Fitting a nanobody to a rice acyl-CoA-binding protein

The target is acyl-CoA-binding domain-containing protein 2 from rice (Oryza sativa subsp. japonica), possibly a single domain of it. The site of interest combines helical surface with a short stretch of loop.

Target sequence: MGLQEEFEEFAEKAKTLPDTISNEDKLLLYGLYKQATVGPVTTGRPGIFNLKDRYKWDAWKAVEGKSKEEAMADYITKVKQLLEEASASTS

Starting nanobody: EVQLVESGGGLVQPGRSLTLSCAASGSSIRNVFVGWYRQAPGKQRELVAAILGGETDYADSVKGRFTISRDNAKNSIYLQMNSLRPEDTALYYCARPMPGDRLPDYWGQGTQVTVSS

Predicted starting complex, target first:
Amino acid sequence: MGLQEEFEEFAEKAKTLPDTISNEDKLLLYGLYKQATVGPVTTGRPGIFNLKDRYKWDAWKAVEGKSKEEAMADYITKVKQLLEEASASTS
Amino acid sequence: EVQLVESGGGLVQPGRSLTLSCAASGSSIRNVFVGWYRQAPGKQRELVAAILGGETDYADSVKGRFTISRDNAKNSIYLQMNSLRPEDTALYYCARPMPGDRLPDYWGQGTQVTVSS
Repeated sequence: MGLQEEFEEFAEKAKTLPDTISNEDKLLLYGLYKQATVGPVTTGRPGIFNLKDRYKWDAWKAVEGKSKEEAMADYITKVKQLLEEASASTS
Repeated sequence: EVQLVESGGGLVQPGRSLTLSCAASGSSIRNVFVGWYRQAPGKQRELVAAILGGETDYADSVKGRFTISRDNAKNSIYLQMNSLRPEDTALYYCARPMPGDRLPDYWGQGTQVTVSS
């Protein structure tokens, strides 16, 4: 399975993650997804009226040094980790 | 936990000024997001000014007329409202949103500002 195909598979699986994953992990997945699909940030940092968008932008900015391929690989790894953790907490 | 109490409202003529106060207790507001919100009769609450650390932001409808500030020694947030208009008539609240960009779960009684001739 190629990297792009595996990335798309795990992006779909990520929708099944429980709402109880930490906000830090949600933001990391968001940042990696944006870096993988769009590349580095191209917009300015949102103001404090848009605090949720600001946190999302910061998460994307934090991974801008990664190639698209690196971001895909890291996203897949993180989703696998979170899926395993979700399974373990239900046993 | 931070508790916030609003004061300083009143009846003023158009073009005049008021300063609203937001007294905090429980813990420091130095690095806490605090917003001033207002609700006019028949309308939803809207955020008009916010402060977080050294940054401030304003709704377009009040830019240039309202100034938010923080006094760390008094653990208080102020809203200086200049050039008041009848459209600024509302019940004003200071509040902090809950984590995750939600509106505050708790609202105080607010302080009424009425701008009328």

Numbering runs sequentially along each chain, without an antibody scheme. The target's helices supply Asn23, Glu24, Leu27, Leu51, Lys52, Arg54 and Tyr55 to the site, and the loop adds Ile48 and Phe49. All structures and binding effects here are computed, not measured.

Each mutant is built on the template, meaning the best design so far. Initially that is the starting nanobody, which cannot be placed reliably on the target, so its contacts are unknown.

1. What happens with tryptophan in place of Phe33 in the binder's CDR1 loop and lysine in place of Glu55 in CDR2? Prediction: affinity is lower. The binding geometry remains uncertain, so no contact explains why.

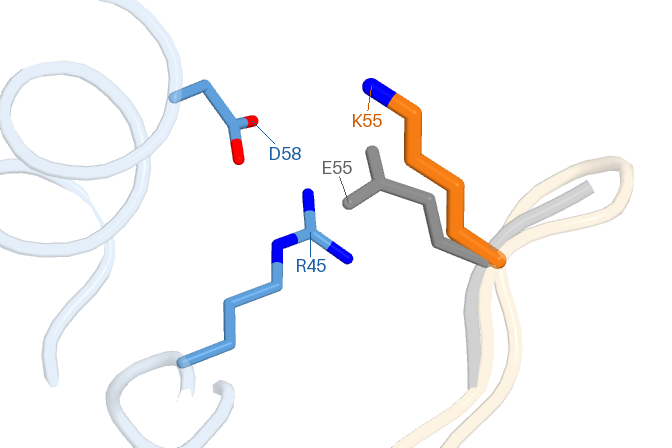
Lysine in place of Glu55 with target Arg45 and Asp58, the old binder overlaid on the new pose (old side chain gray, new orange, target residues blue). In every panel, a dashed line is a polar contact in that particular model; the description keeps to bonds found in a majority of the models.

2. What about glutamine in place of Glu55 and tyrosine in place of Asp101 in CDR3? Prediction: affinity is about the same. Removing two negative charges leaves the nanobody's placement unresolved.

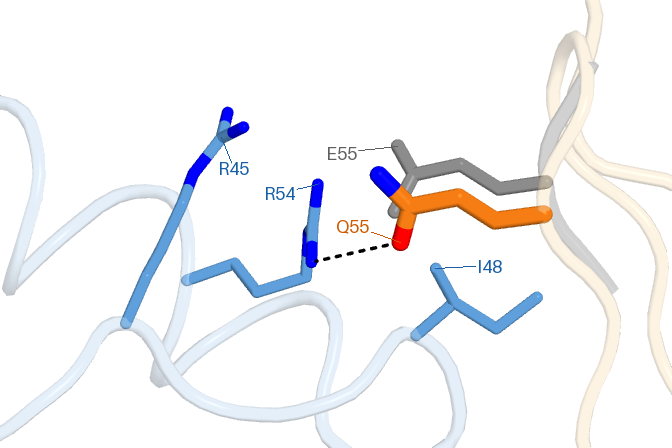
Glutamine in place of Glu55, with target Arg45, Ile48 and Arg54.

3. How does CDR2 take leucine in place of Thr56 and isoleucine in place of Asp57? Prediction: this greasier pair gives lower affinity, again without a dependable structure to interpret.

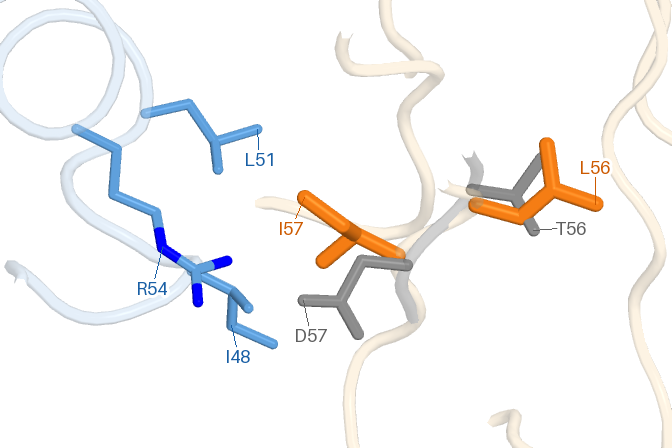
Leucine and isoleucine in place of Thr56 and Asp57, overlaid, with target Ile48, Leu51 and Arg54.

4. What follows from glutamate in place of Gly54 in CDR2, with arginines in place of Met98 and Pro104 in CDR3? Prediction: affinity hardly moves, and no clear binding mode emerges.

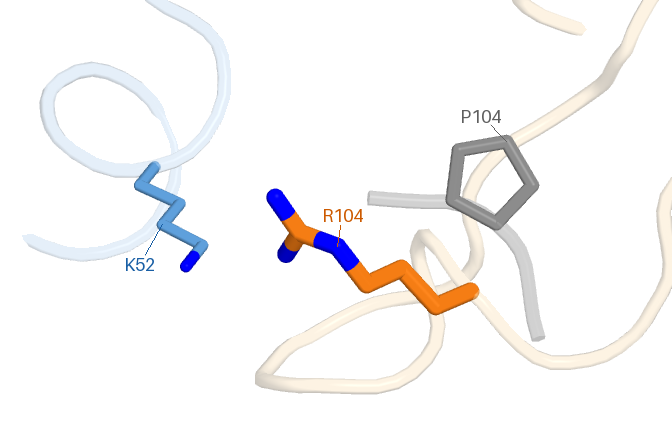
Arginine in place of Pro104, overlaid, with target Lys52.

5. And isoleucine in place of Thr56, with serine in place of Asp57? Prediction: affinity is essentially unchanged. The pose is still unsettled, and the starting nanobody remains the template.

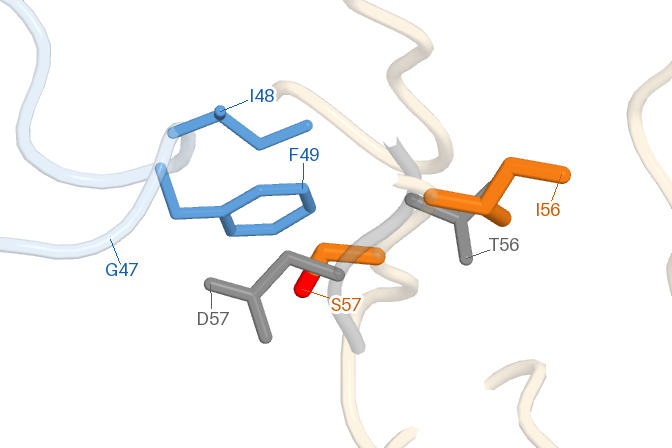
Isoleucine and serine in place of Thr56 and Asp57, with target Gly47, Ile48 and Phe49.

6. What if isoleucine in place of Thr56 comes with phenylalanine in place of Leu103 in CDR3? Prediction: affinity is far higher, and this mutant becomes the template. A credible pose appears, with Phe103 resting against target Lys52 and Tyr55 while Ile56 only grazes target Ile48. An aromatic ring plausibly suits the tyrosine ring and the lysine's hydrocarbon stem, although neither replacement is tested alone.

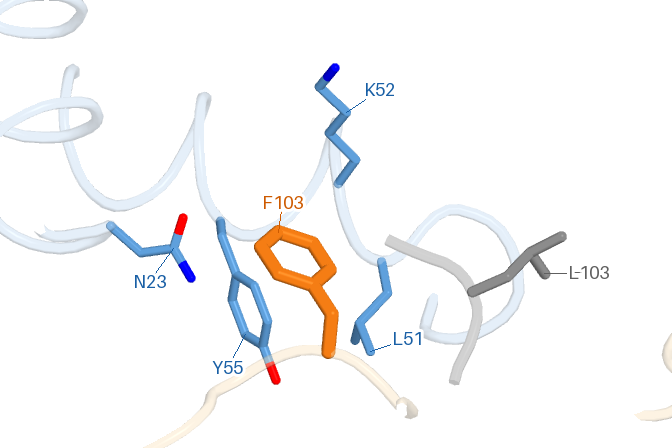
Phenylalanine in place of Leu103, overlaid, with target Asn23, Leu51, Lys52 and Tyr55.

7. What do methionine in place of Asp57 and isoleucine in place of CDR3's Arg102 do? Asp57 lies against target Ile48 and Phe49. Arg102 forms a salt bridge with target Glu24, leans on Leu27 and Tyr55, and makes a backbone hydrogen bond to Tyr55. Prediction: affinity is far lower. The pose becomes unreliable, perhaps through loss of the charge pair, though either replacement could be responsible.

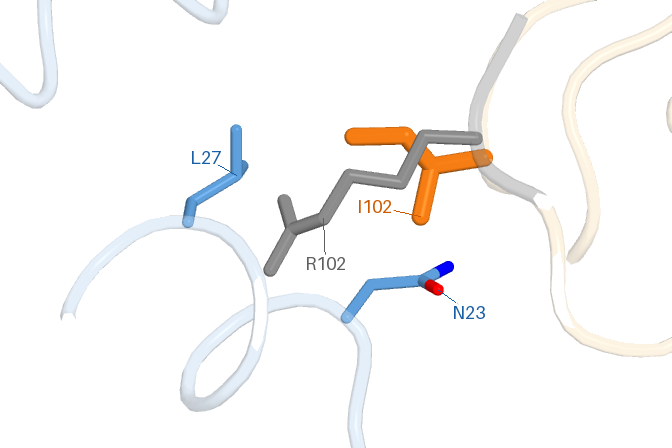
Isoleucine in place of Arg102, overlaid, with target Asn23 and Leu27.

8. How do phenylalanine in place of Ile51 and arginine in place of Leu52 fare in CDR2? Ile51 brushes target Ile48, and Leu52 packs against it. Prediction: much lower affinity results, with no trustworthy pose. A charge may be unwelcome beside the nonpolar Ile48, or the larger ring may distort CDR2.

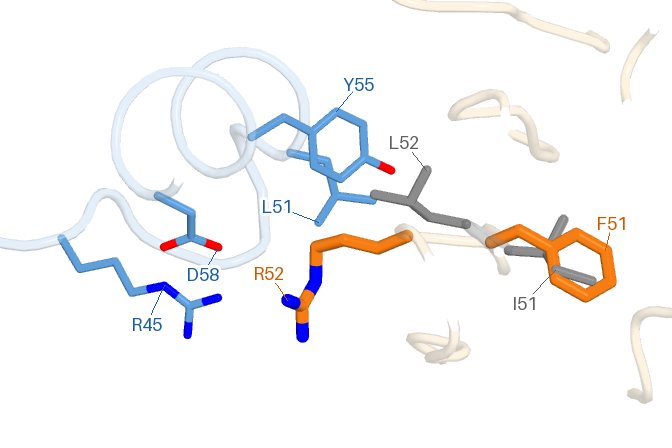
Phenylalanine and arginine in place of Ile51 and Leu52, overlaid, with target Arg45, Leu51, Tyr55 and Asp58.

9. What about tyrosine in place of Ala59 in CDR2 and histidine in place of Gly100 in CDR3? The old residues just reach target Phe49 and Glu24, respectively. Prediction: affinity stays about level, and the template stands. Tyr59 only skims Phe49 and His100 finds no lasting partner, suggesting that both positions are peripheral.

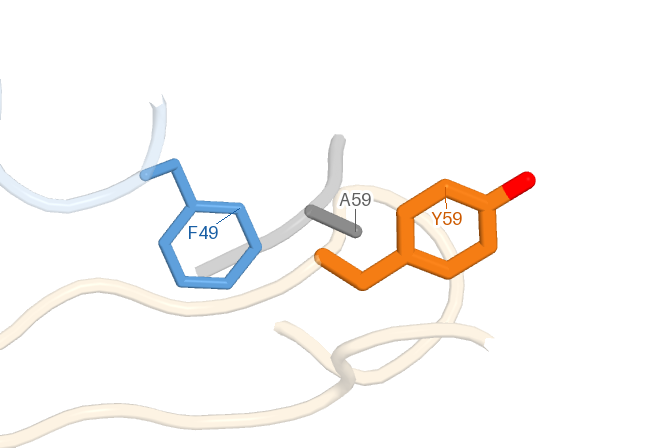
Tyrosine in place of Ala59, with target Phe49.

10. What comes of methionine in place of Ala50 and phenylalanine in place of Asp57? Both old CDR2 residues sit against target Ile48 and Phe49. Prediction: affinity is sharply lower, and the nanobody loses its defined placement. Even a hydrophobic patch may lack room for larger hydrophobic side chains.

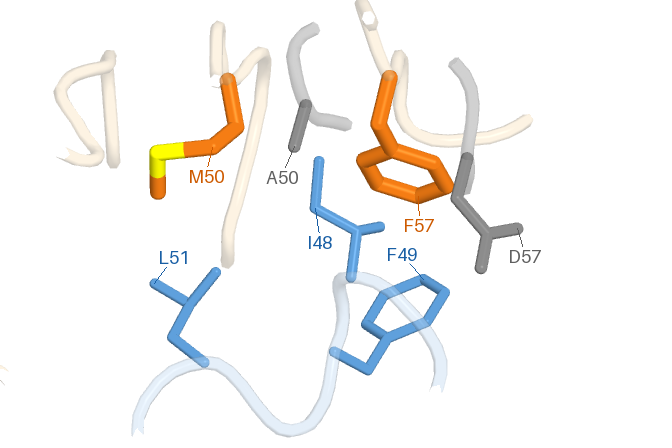
Methionine and phenylalanine in place of Ala50 and Asp57, with target Ile48, Phe49 and Leu51.

11. How does CDR3 respond to arginine in place of Met98 and tyrosine in place of Phe103? Met98 has no persistent target contact, while Phe103 meets target Lys52 and Tyr55. Prediction: affinity is similar, so neither replacement is kept. Arg98 stays unengaged, Tyr103 retains both partners and adds target Asn23, and binder Arg102 gains packing against target Glu24. Either ring seems acceptable here.

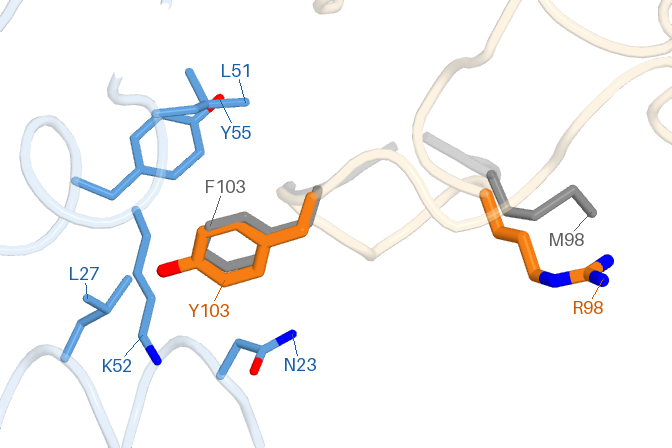
Arginine and tyrosine in place of Met98 and Phe103, with target Asn23, Leu27, Leu51, Lys52 and Tyr55.

12. What happens with lysine in place of Pro104 and phenylalanine in place of Asp105 in CDR3? Pro104 lightly touches target Leu51, and Asp105 has no stable target partner. Prediction: affinity is higher, and both replacements join the template. Phe105 now grazes Leu51, Lys104 holds no contact, and packing against target Leu27 passes from binder Arg102 to Phe103. The loop may be settling differently, but the two contributions cannot be separated.

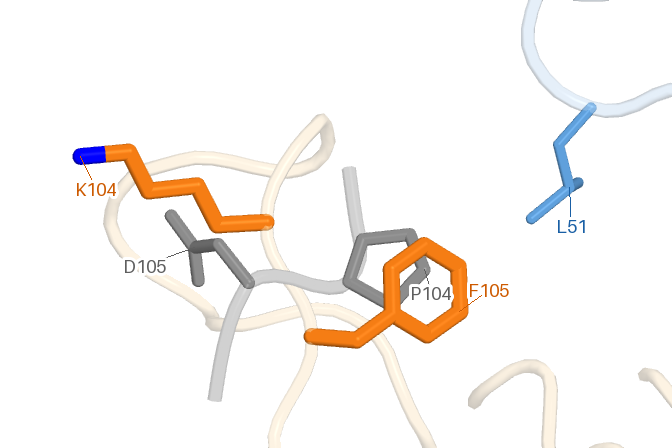
Lysine and phenylalanine in place of Pro104 and Asp105, with target Leu51.

13. What about isoleucine in place of Arg30, glutamate in place of Gly54 and isoleucine in place of Pro99, one in each CDR? None of the old residues consistently touches the target. Prediction: higher affinity carries all three into the template. The new residues make no regular contact either, so the interface does not explain the gain.

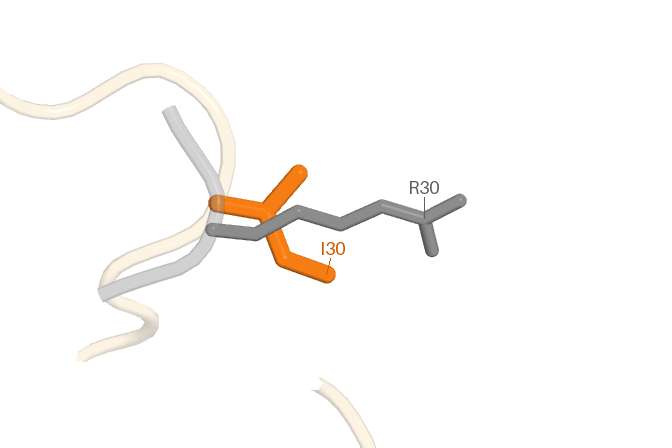
Isoleucine in place of Arg30, with no target residue near enough to draw.

14. What do tryptophan in place of CDR2's Tyr58 and tyrosine in place of Arg102 bring? Tyr58 brushes target Phe49, while Arg102 pairs with target Glu24 and holds Tyr55 through packing and a backbone hydrogen bond. Prediction: affinity comes out lower, and the template stays. Trp58 still only brushes Phe49. Tyr102 keeps both Tyr55 interactions and adds target Leu27, but the salt bridge is gone, a likely though unisolated cause.

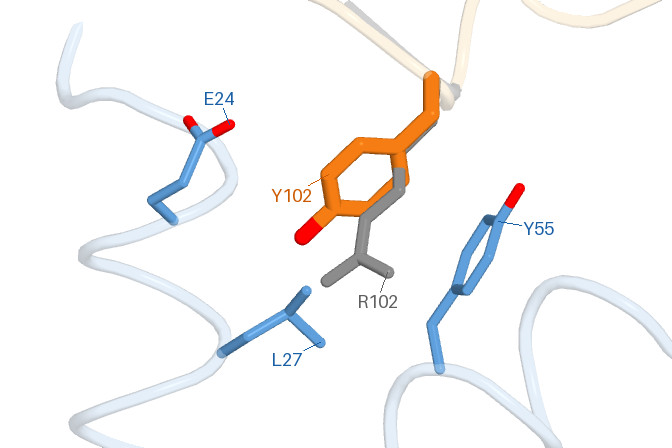
Tyrosine in place of Arg102, with target Glu24, Leu27 and Tyr55.

The best design overall is mutant 13, carrying Ile30, Glu54, Ile56, Ile99, Phe103, Lys104 and Phe105. Its predicted affinity is far higher than the starting nanobody's, and its interface is modelled with moderate confidence.

Final sequence: EVQLVESGGGLVQPGRSLTLSCAASGSSIINVFVGWYRQAPGKQRELVAAILGEEIDYADSVKGRFTISRDNAKNSIYLQMNSLRPEDTALYYCARPMIGDRFKFYWGQGTQVTVSS

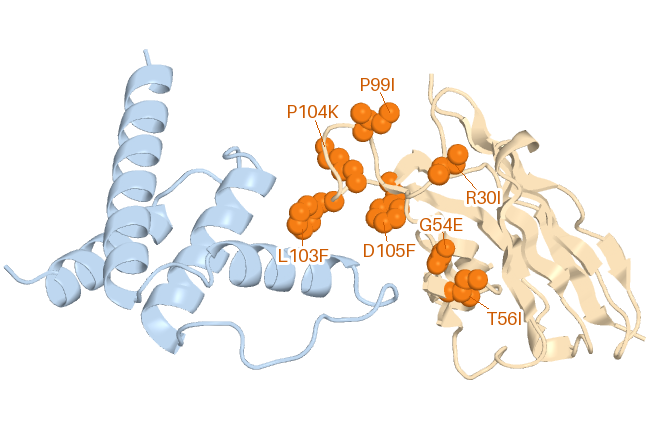
The final complex, with the target pale blue, the binder pale orange and side chains that differ from the start as orange spheres.

So what does this target want? On the helical surface, the predictions favor an aromatic ring at binder position 103, where phenylalanine ends up against target Asn23, Leu27, Lys52 and Tyr55. They also favor arginine at 102, opposite target Glu24. On either side, binder Asp101 hydrogen-bonds to target Asn23, and binder Phe105 packs against target Leu51 in the final model.

Around the target's Ile48 and Phe49, the predictions favor the nanobody's original lining: nonpolar Phe33, framework Leu47 and Leu52, compact Ala50 and Asp57, and Glu55, which also forms a salt bridge with target Arg54. The changes to avoid appear to be extra bulk at binder positions 50 and 57, a positive charge at 52 or 55, and loss of Arg102, though each warning rests on mutants with two replacements.